The target was a bacterial methylmalonyl-CoA epimerase.

Target sequence: MKLDHVGIAVTSIEQSRRFYESGLGLPAAPHTEEVAGEKVRVLKLECADPTHIELIESASPDSAIAKFIEKRGPGLHHLCYQTGDIVADIARLKSQGFTPLWDAPRPGADGCLVMFFHPKETFGVLTELAQKSR

Starting antibody Fv, numbered sequentially along each chain: VH: QVQLVQSGAEVKKPGASVKVSCKASGYTYTDYTINWMRQAPGQGLEWMGWIRAKDLETTYADKFQGRVTFTLDTSISTAYMELSRLRSDDTAVYYCARSYEFLPVPRYWGQGTLVTVSS VL: DVVMTQSPLSLPVTLGQPASISCRSSQSLLDKLGYNQLHWYLQKPGQSPQLLIYLVLYFPSGVPDRFSGSGSGTDFTLKISRVEAEDVGVYYCMQALQGPYTFGQGTKLEIK

This is the structural model for those sequences.
């Protein structure tokens, strides 16, 4: 597996670009992407190939990101690992006693199949697996 | 790596029954299904149904309802398909295939078992 | 039952050239999560079928990147950008949206 991205919960993507894009010099993608199923907007910033920074703001007060920020403030939200076979990896992790958040993988950003593991399962880090479409 | 090994070829007369076994080895999940398919000589694939490992629930395609029975002995990781009242048009290669329960896609296939029904 | 129709049924191809296989379903294969429950199998000569593509767009480990899938709803396509000798066999689409699960008739790919 490869580290695909670091997800960062922010109150405002536009405000946070002052640090990540202008300050650190990370090139931003040309457009934010809305992930309707998660009720968020995301902006990808290139960091190291293939790894990127993903800035995530809430599109609705009932999003998981809005709840995260309300409880813990803005900050580091999750790590995402890129997998070549998410179905096999989910099954293997389940057989090892790790319970995924959902019964089946779901659509994510960039046409990915995604699955999350709660921090209770991952020693404190919300963890995402993503398989890219091809 | 999951491997499925099926029982050997069988020759049967019309009206008889056949029981094909399918033993899984390697990585063992408890949340899987075993699908059964068949392929007549020179023809395409036909789904017959599945059995779910966790509760032994079965689903049969209507065409086979009343003639086919799926069983699974989880203690030896072996599935069985029994087809009764055989006809000459039941001559086919029979396949078992394992799916993950959360994605009903036959993923790991056995080598196939030729069943010949001849008068 | 959902009827799956493939075309062409016979596909002779020159080595190194592209190939394209169509699969059409009698009803939409789109599920509640927004995935099309459409899968592709390759049966090489003398072998069992092997899963090649699942959910139109995703691949098990070990499938070469010259294979691609596309489509939505009722119309789906498998493409091979450059056919190799090992790609010979019969290609089947399969729907797993509702029982009975059904396969297309198969497309026999041959090197001419």
């Amino acid at each position: 597996m490869k580290l695909d991205h670091v997800g960062i919960a922010v109150t405002s993507i536009e405000q946070s670009r002052r640090f990540y894009e202008s300050g650190l010099g990370l090139p931003a993608a040309p457009h934010t992407e809305e992930v309707a199923g998660e009720k968020v907007r995301v902006l990808k910033l290139e960091c190291a190939d293939p790894t990127h920074i993903e800035l995530i703001e809430s599109a609705s007060p009932d999003s998981a990101i809005a709840k995260f920020i309300e409880k813990r403030g803005p900050g580091l939200h999750h790590l995402c690992y890129q997998t070549g076979d998410i179905v096999a990896d989910i099954a293997r992790l389940k057989s090892q006693g790790f319970t995924p958040l959902w019964d089946a993988p779901r659509p994510g950003a960039d046409g990915c199949l995604v699955m999350f593991f709660h921090p209770k399962e991952t020693f404190g880090v919300l963890t995402e697996l993503a398989q890219k479409s091809r | 790596q999951v491997q499925l090994v099926q029982s050997g070829a069988e020759v049967k007369k019309p009206g008889a029954s056949v029981k094909v076994s399918c033993k899984a080895s390697g990585y063992t999940y408890t949340d899987y299904t075993i699908n059964w398919m068949r392929q007549a000589p020179g023809q395409g694939l036909e789904w017959m149904g599945w059995i779910r490992a966790k509760d032994l629930e079965t689903t049969y395609a209507d065409k086979f309802q009343g003639r086919v029975t799926f069983t699974l002995d989880t203690s030896i990781s072996t599935a069985y398909m029994e087809l009764s009242r055989l006809r000459s048009d039941d001559t086919a290669v029979y396949y078992c295939a394992r799916s993950y329960e959360f994605l009903p896609v036959p993923r790991y296939w056995g080598q196939g078992t030729l069943v010949t029904v001849s008068s | 039952d959902v009827v799956m129709t493939q075309s062409p049924l016979s596909l002779p191809v020159t080595l190194g050239q592209p190939a394209s296989i169509s699969c059409r379903s009698s009803q939409s294969l789109l599920d509640k999560l927004g995935y099309n429950q459409l899968h592709w199998y390759l049966q090489k000569p003398g072998q069992s079928p092997q899963l090649l593509i699942y959910l139109v767009l995703y691949f098990p480990s070990g499938v070469p990147d010259r294979f691609s899938g596309s489509g939505s709803g009722t119309d789906f396509t498998l493409k091979i950008s450059r056919v190799e000798a090992e790609d010979v066999g019969v290609y089947y689409c399969m729907q797993a949206l509702q029982g009975p699960y059904t396969f297309g008739q198969g497309t026999k790919l041959e090197i001419k």

All structures and binding changes described here were predicted computationally, and none was measured.

## Trial 1

Light-chain Leu57Thr altered a CDR-L2 residue that lay against target Ser133 and shared a backbone hydrogen bond with target Arg134. The variant was predicted to bind neither better nor worse than the starting design, which remained the template (the best design so far). Threonine kept both contacts, suggesting that neither required the leucine side chain.

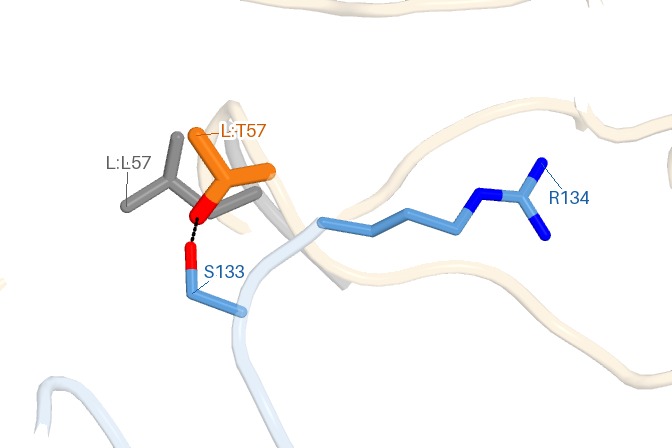
Light-chain Leu57Thr beside target Ser133 and Arg134, with the old side chain gray, the new one orange and target residues blue. Only one of the repeated predictions is pictured each time, with dashes for its possible hydrogen bonds; the discussion ignores those that don't recur across predictions.

## Trial 2

Light-chain Tyr54Trp enlarged a framework residue that touched target Val87 and hydrogen-bonded to target Gln131. For predicted binding, the replacement was neutral and was not kept. Tryptophan rested against target Val87, Leu113 and Gln131 without the hydrogen bond, and light-chain Tyr35 and Phe59 each lost one too. Broader packing may have offset these polar losses.

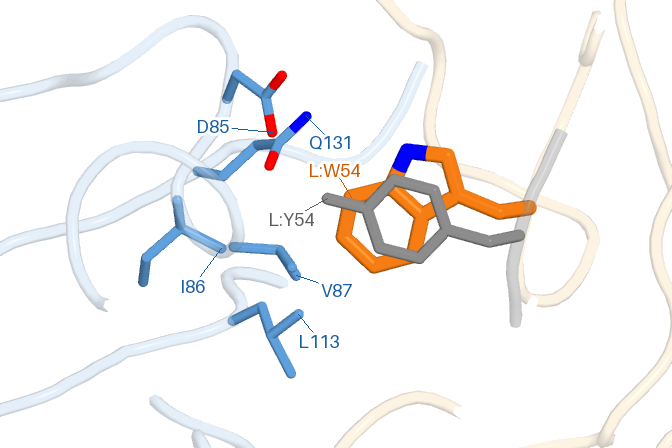
Light-chain Tyr54Trp with target Val87, Leu113 and Gln131.

## Trial 3

Light-chain Leu33Lys in CDR-L1 was combined with light-chain Leu55Tyr in CDR-L2. The first leucine had grazed target Pro105 and Pro107, and the second target Leu113. No effect on affinity was expected from the model, and the template stood. The lysine only brushed target Pro107, and the tyrosine found no lasting partner. Contacts gained and lost elsewhere apparently balanced.

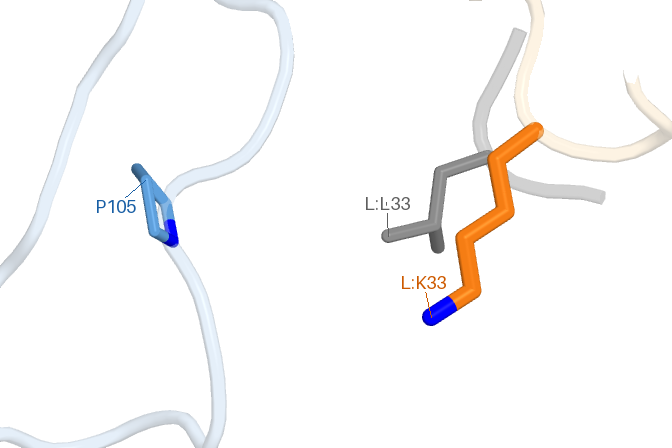
Light-chain Leu33Lys with target Pro105.

## Trial 4

Light-chain Ser61Arg lengthened a CDR-L2 residue that scarcely reached target Gly84 and Asp85. Introduced into the binder, it improved the predicted affinity, and the variant became the template. Arginine formed a salt bridge with target Asp89, a hydrogen bond to target Thr83, and both packing and a backbone hydrogen bond with target Asp85. A long, positive side chain probably suited this acidic patch well enough to outweigh the like charge of nearby target Arg92.

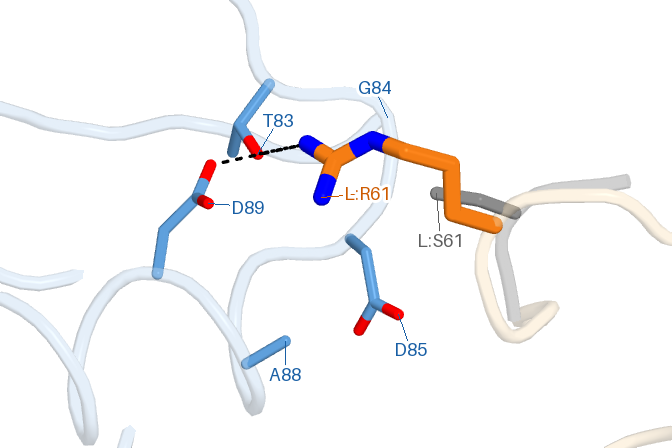
Light-chain Ser61Arg with target Thr83, Gly84, Asp85 and Asp89.

## Trial 5

Heavy-chain Arg107Asp reversed the charge of a CDR-H3 residue that formed a salt bridge with target Asp85. Computed binding came out far weaker than for the template, and the replacement was discarded. The variant could not be placed reliably on the target, so its contacts were unknown. A likely cause was the exchange of an attractive ion pair for two mutually repelling carboxylates.

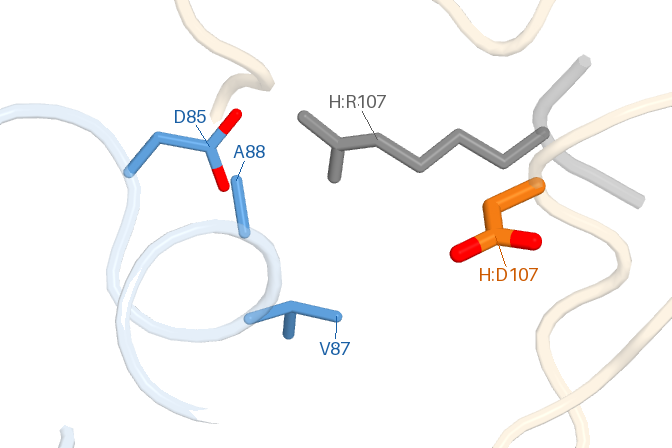
Heavy-chain Arg107Asp with target Asp85, Val87 and Ala88.

## Trial 6

Heavy-chain Tyr29Glu in CDR-H1 was paired with light-chain Tyr54Ser. The former tyrosine had rested on target Ser95, while the latter had engaged target Val87 and Gln131. In the model, the variant looked like neither a better nor a worse binder than the template, which was retained. Glutamate merely skimmed target Ala91, Lys94 and Ser95, serine made no persistent contact, and light-chain Arg61 lost its bond to target Thr83. Neither aromatic ring therefore seemed essential.

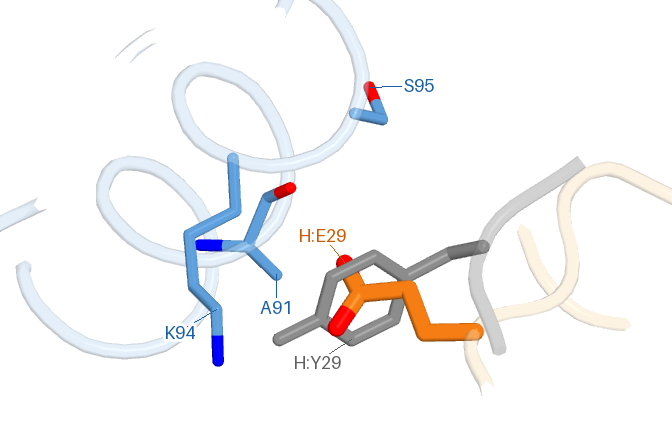
Heavy-chain Tyr29Glu with target Ala91, Lys94 and Ser95.

## Trial 7

Heavy-chain Tyr29Met exchanged the ring lying on target Ser95 for a flexible, nonpolar side chain. The replacement was neutral for predicted binding and was not carried forward. Methionine made only glancing contact with target Ala91, implying that the tyrosine's packing on this helix had contributed little.

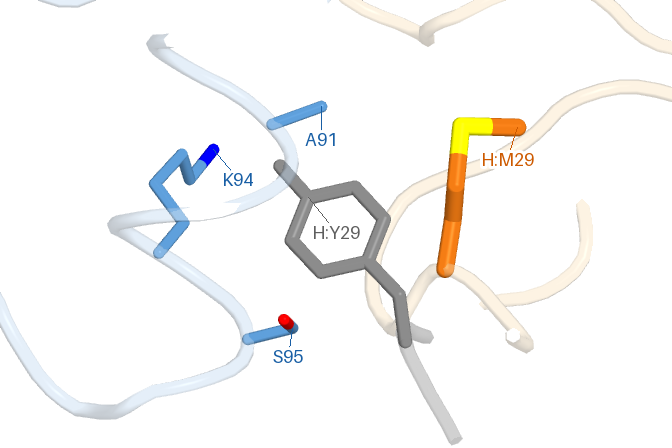
Heavy-chain Tyr29Met with target Ala91, Lys94 and Ser95.

## Trial 8

Heavy-chain Arg107Gly was combined with light-chain Tyr35Phe in CDR-L1. The arginine had paired with target Asp85; the tyrosine had hydrogen-bonded to the backbone of target Arg106 and lain against target Arg106, Pro107 and Leu113. The expected effect on affinity was detrimental, and the template was unchanged.

Glycine held no stable contact, while phenylalanine kept the packing and added target Pro105 but lacked the hydrogen bond. Among other shifts, heavy-chain Tyr100 gained a hydrogen bond to target Asp85, and heavy-chain Asp31 lost its salt bridge with target Lys94. Loss of the arginine's charge was a plausible cause, consistent with trial 5, although neither replacement was tested alone.

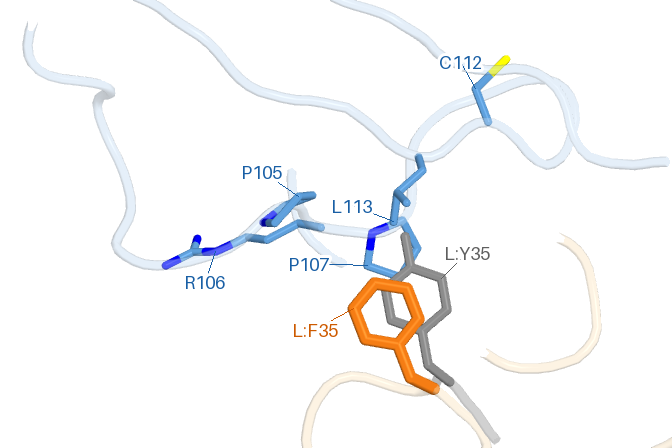
Light-chain Tyr35Phe with target Pro105, Arg106, Pro107 and Leu113.

## Trial 9

Heavy-chain Tyr29Asn put a short amide in place of the ring touching target Ser95. Predicted affinity was conserved, and the template stayed as it was. Asparagine hardly reached that serine. Together with the glutamate and methionine variants, this suggested a peripheral position with little chemical preference.

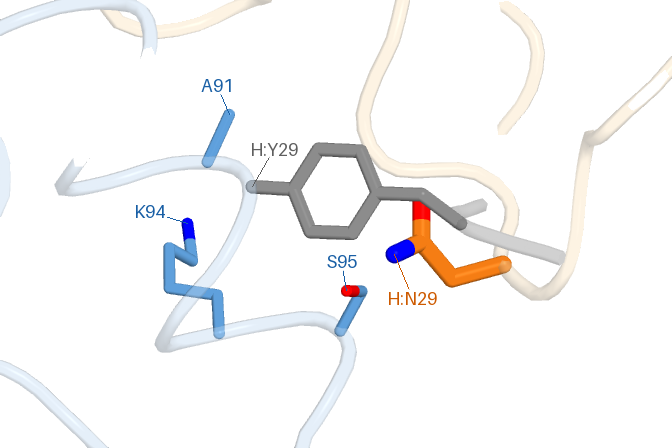
Heavy-chain Tyr29Asn with target Ala91, Lys94 and Ser95.

## Trial 10

Light-chain Phe59Glu changed a CDR-L2 residue that leaned on target Arg134 and made a backbone hydrogen bond to target Gln131. Modelled binding came out about equal to that of the template, which was kept. Glutamate preserved both contacts and added a salt bridge with target Arg134. However, light-chain Val63 and Pro64 lost their backbone hydrogen bonds to that arginine, so the new ion pair may simply have displaced existing interactions.

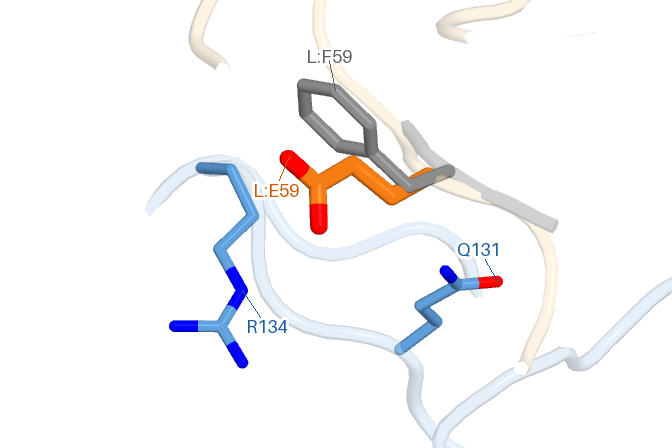
Light-chain Phe59Glu with target Gln131 and Arg134.

## Trial 11

Light-chain Tyr58His altered a CDR-L2 residue that hydrogen-bonded to the backbone of target Gly111 and covered target Leu113, Gln131, Lys132 and Ser133. The variant was predicted to be a worse binder than the template and was set aside. No dependable binding geometry emerged. The smaller, more polar histidine probably could not both fill this surface and reach the backbone as the tyrosine hydroxyl had.

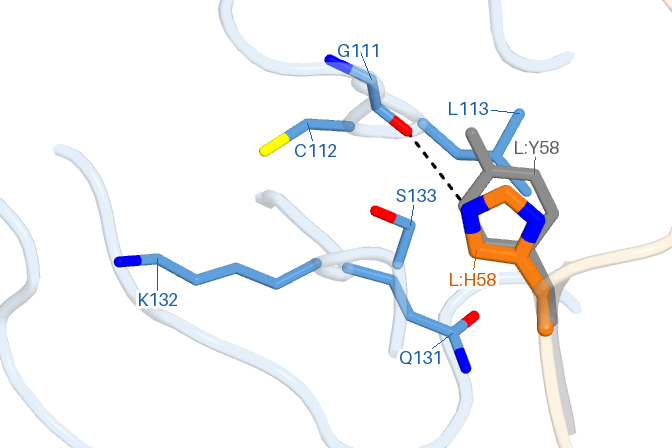
Light-chain Tyr58His with target Gly111, Leu113, Gln131, Lys132 and Ser133.

## Trial 12

Light-chain Leu57Ser shortened the residue that touched target Ser133 and paired with the backbone of target Arg134. For predicted binding, the replacement was beneficial, and it joined light-chain Ser61Arg in the template. Serine kept both contacts, while new hydrogen bonds linked light-chain Tyr54 to target Asp85 and the backbone of light-chain Gly69 to that of target Arg134. A very small side chain may have let the surfaces settle closer. Threonine's extra methyl group might explain its neutral result, although it was tested on an earlier template.

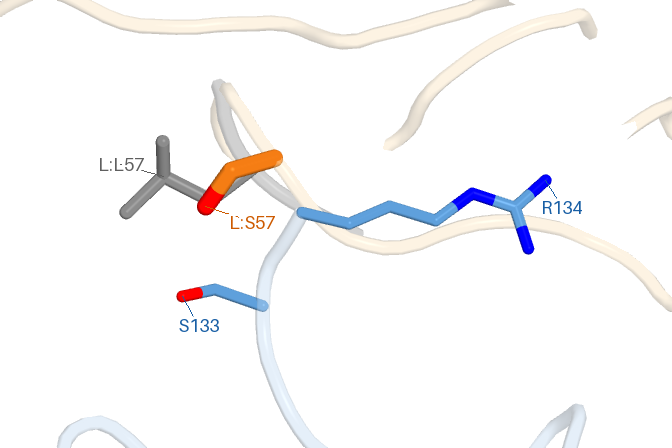
Light-chain Leu57Ser with target Ser133 and Arg134.

## Trial 13

Heavy-chain Leu103Gly in CDR-H3 accompanied the reversion light-chain Arg61Ser. The leucine had sat against target Val87, and the arginine had engaged target Thr83, Asp85 and Asp89. The computed effect on affinity was strongly detrimental, and neither replacement was kept. The bound arrangement was too uncertain to assign contacts. The reversion presumably surrendered the gain of trial 4, and glycine may have removed packing and loosened the loop, but their shares could not be separated.

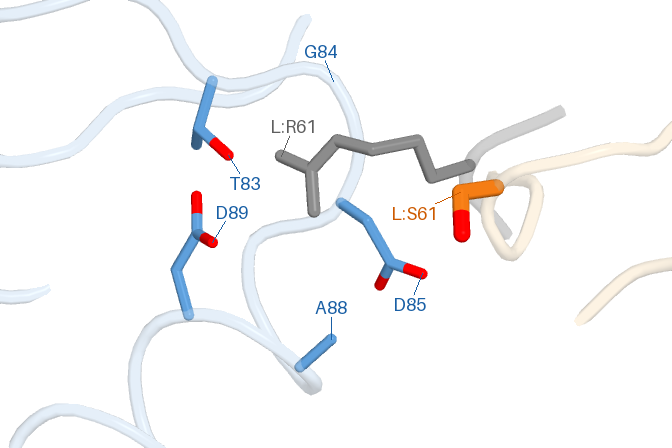
Light-chain Arg61Ser with target Thr83, Gly84, Asp85 and Asp89.

## Trial 14

Heavy-chain Phe102Val in CDR-H3 was combined with light-chain Tyr35Leu. The phenylalanine had contacted target Val87, Ile90, Ala91, Ala104 and Pro105, and the tyrosine target Arg106, Pro107 and Leu113. Introduced together, the replacements improved the predicted affinity, and both entered the template.

Valine touched only target Ile90, while leucine retained target Pro107 and Leu113 without the hydrogen bond to target Arg106. Light-chain Arg61 also lost its bond to target Thr83. These sparser contacts did not explain the gain. Smaller aliphatic side chains may have eased crowding, but neither replacement could be credited individually.

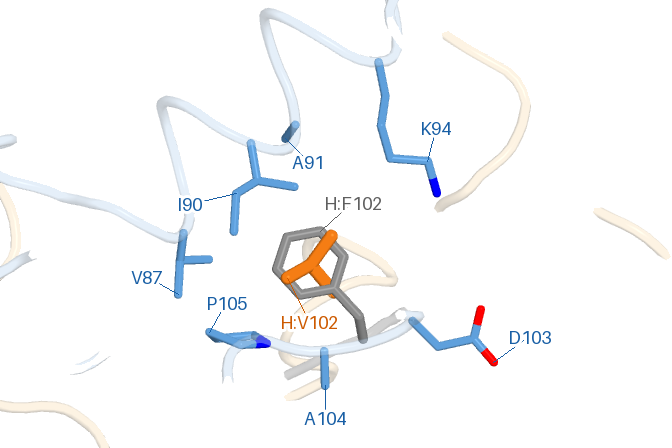
Heavy-chain Phe102Val with target Val87, Ile90, Ala91, Ala104 and Pro105.

## Final design and target preferences

The best design carried heavy-chain Phe102Val and light-chain Tyr35Leu, Leu57Ser and Ser61Arg. It was predicted to bind far better than the starting design, and its interface was modelled with confidence.

Final sequence: VH: QVQLVQSGAEVKKPGASVKVSCKASGYTYTDYTINWMRQAPGQGLEWMGWIRAKDLETTYADKFQGRVTFTLDTSISTAYMELSRLRSDDTAVYYCARSYEVLPVPRYWGQGTLVTVSS VL: DVVMTQSPLSLPVTLGQPASISCRSSQSLLDKLGLNQLHWYLQKPGQSPQLLIYLVSYFPRGVPDRFSGSGSGTDFTLKISRVEAEDVGVYYCMQALQGPYTFGQGTKLEIK

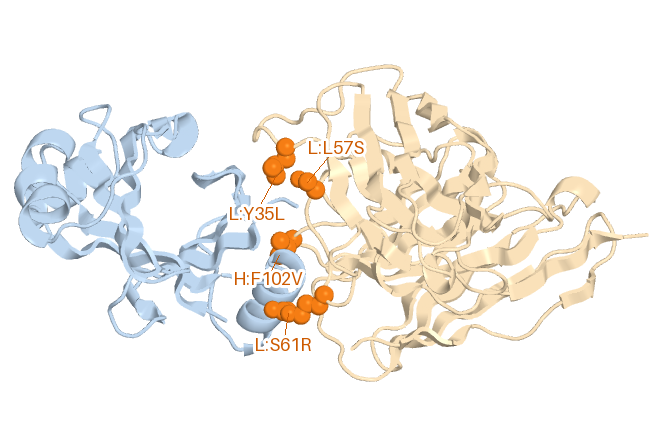
The final complex, with the target pale blue, the binder pale orange and side chains that differ from the start as orange spheres.

The predictions favored positive charge facing target Asp85 and Asp89, supplied by heavy-chain Arg107 and light-chain Arg61. Near the target's C-terminal residues, they favored tyrosine at light-chain 58 and a small serine at light-chain 57, with light-chain backbone groups holding target Arg134. Compact aliphatic residues at heavy-chain 102 and light-chain 35 were preferred as a pair, facing target Ile90 and target Pro107 and Leu113, respectively. Heavy-chain Tyr100 and Leu103 covered target Val87, although neither was varied alone.

Heavy-chain 29 and light-chain 33, 54, 55 and 59 tolerated the replacements tried without predicted benefit. The predictions argued against an acidic residue at heavy-chain 107, histidine at light-chain 58, and the combinations that removed either arginine while placing glycine in CDR-H3.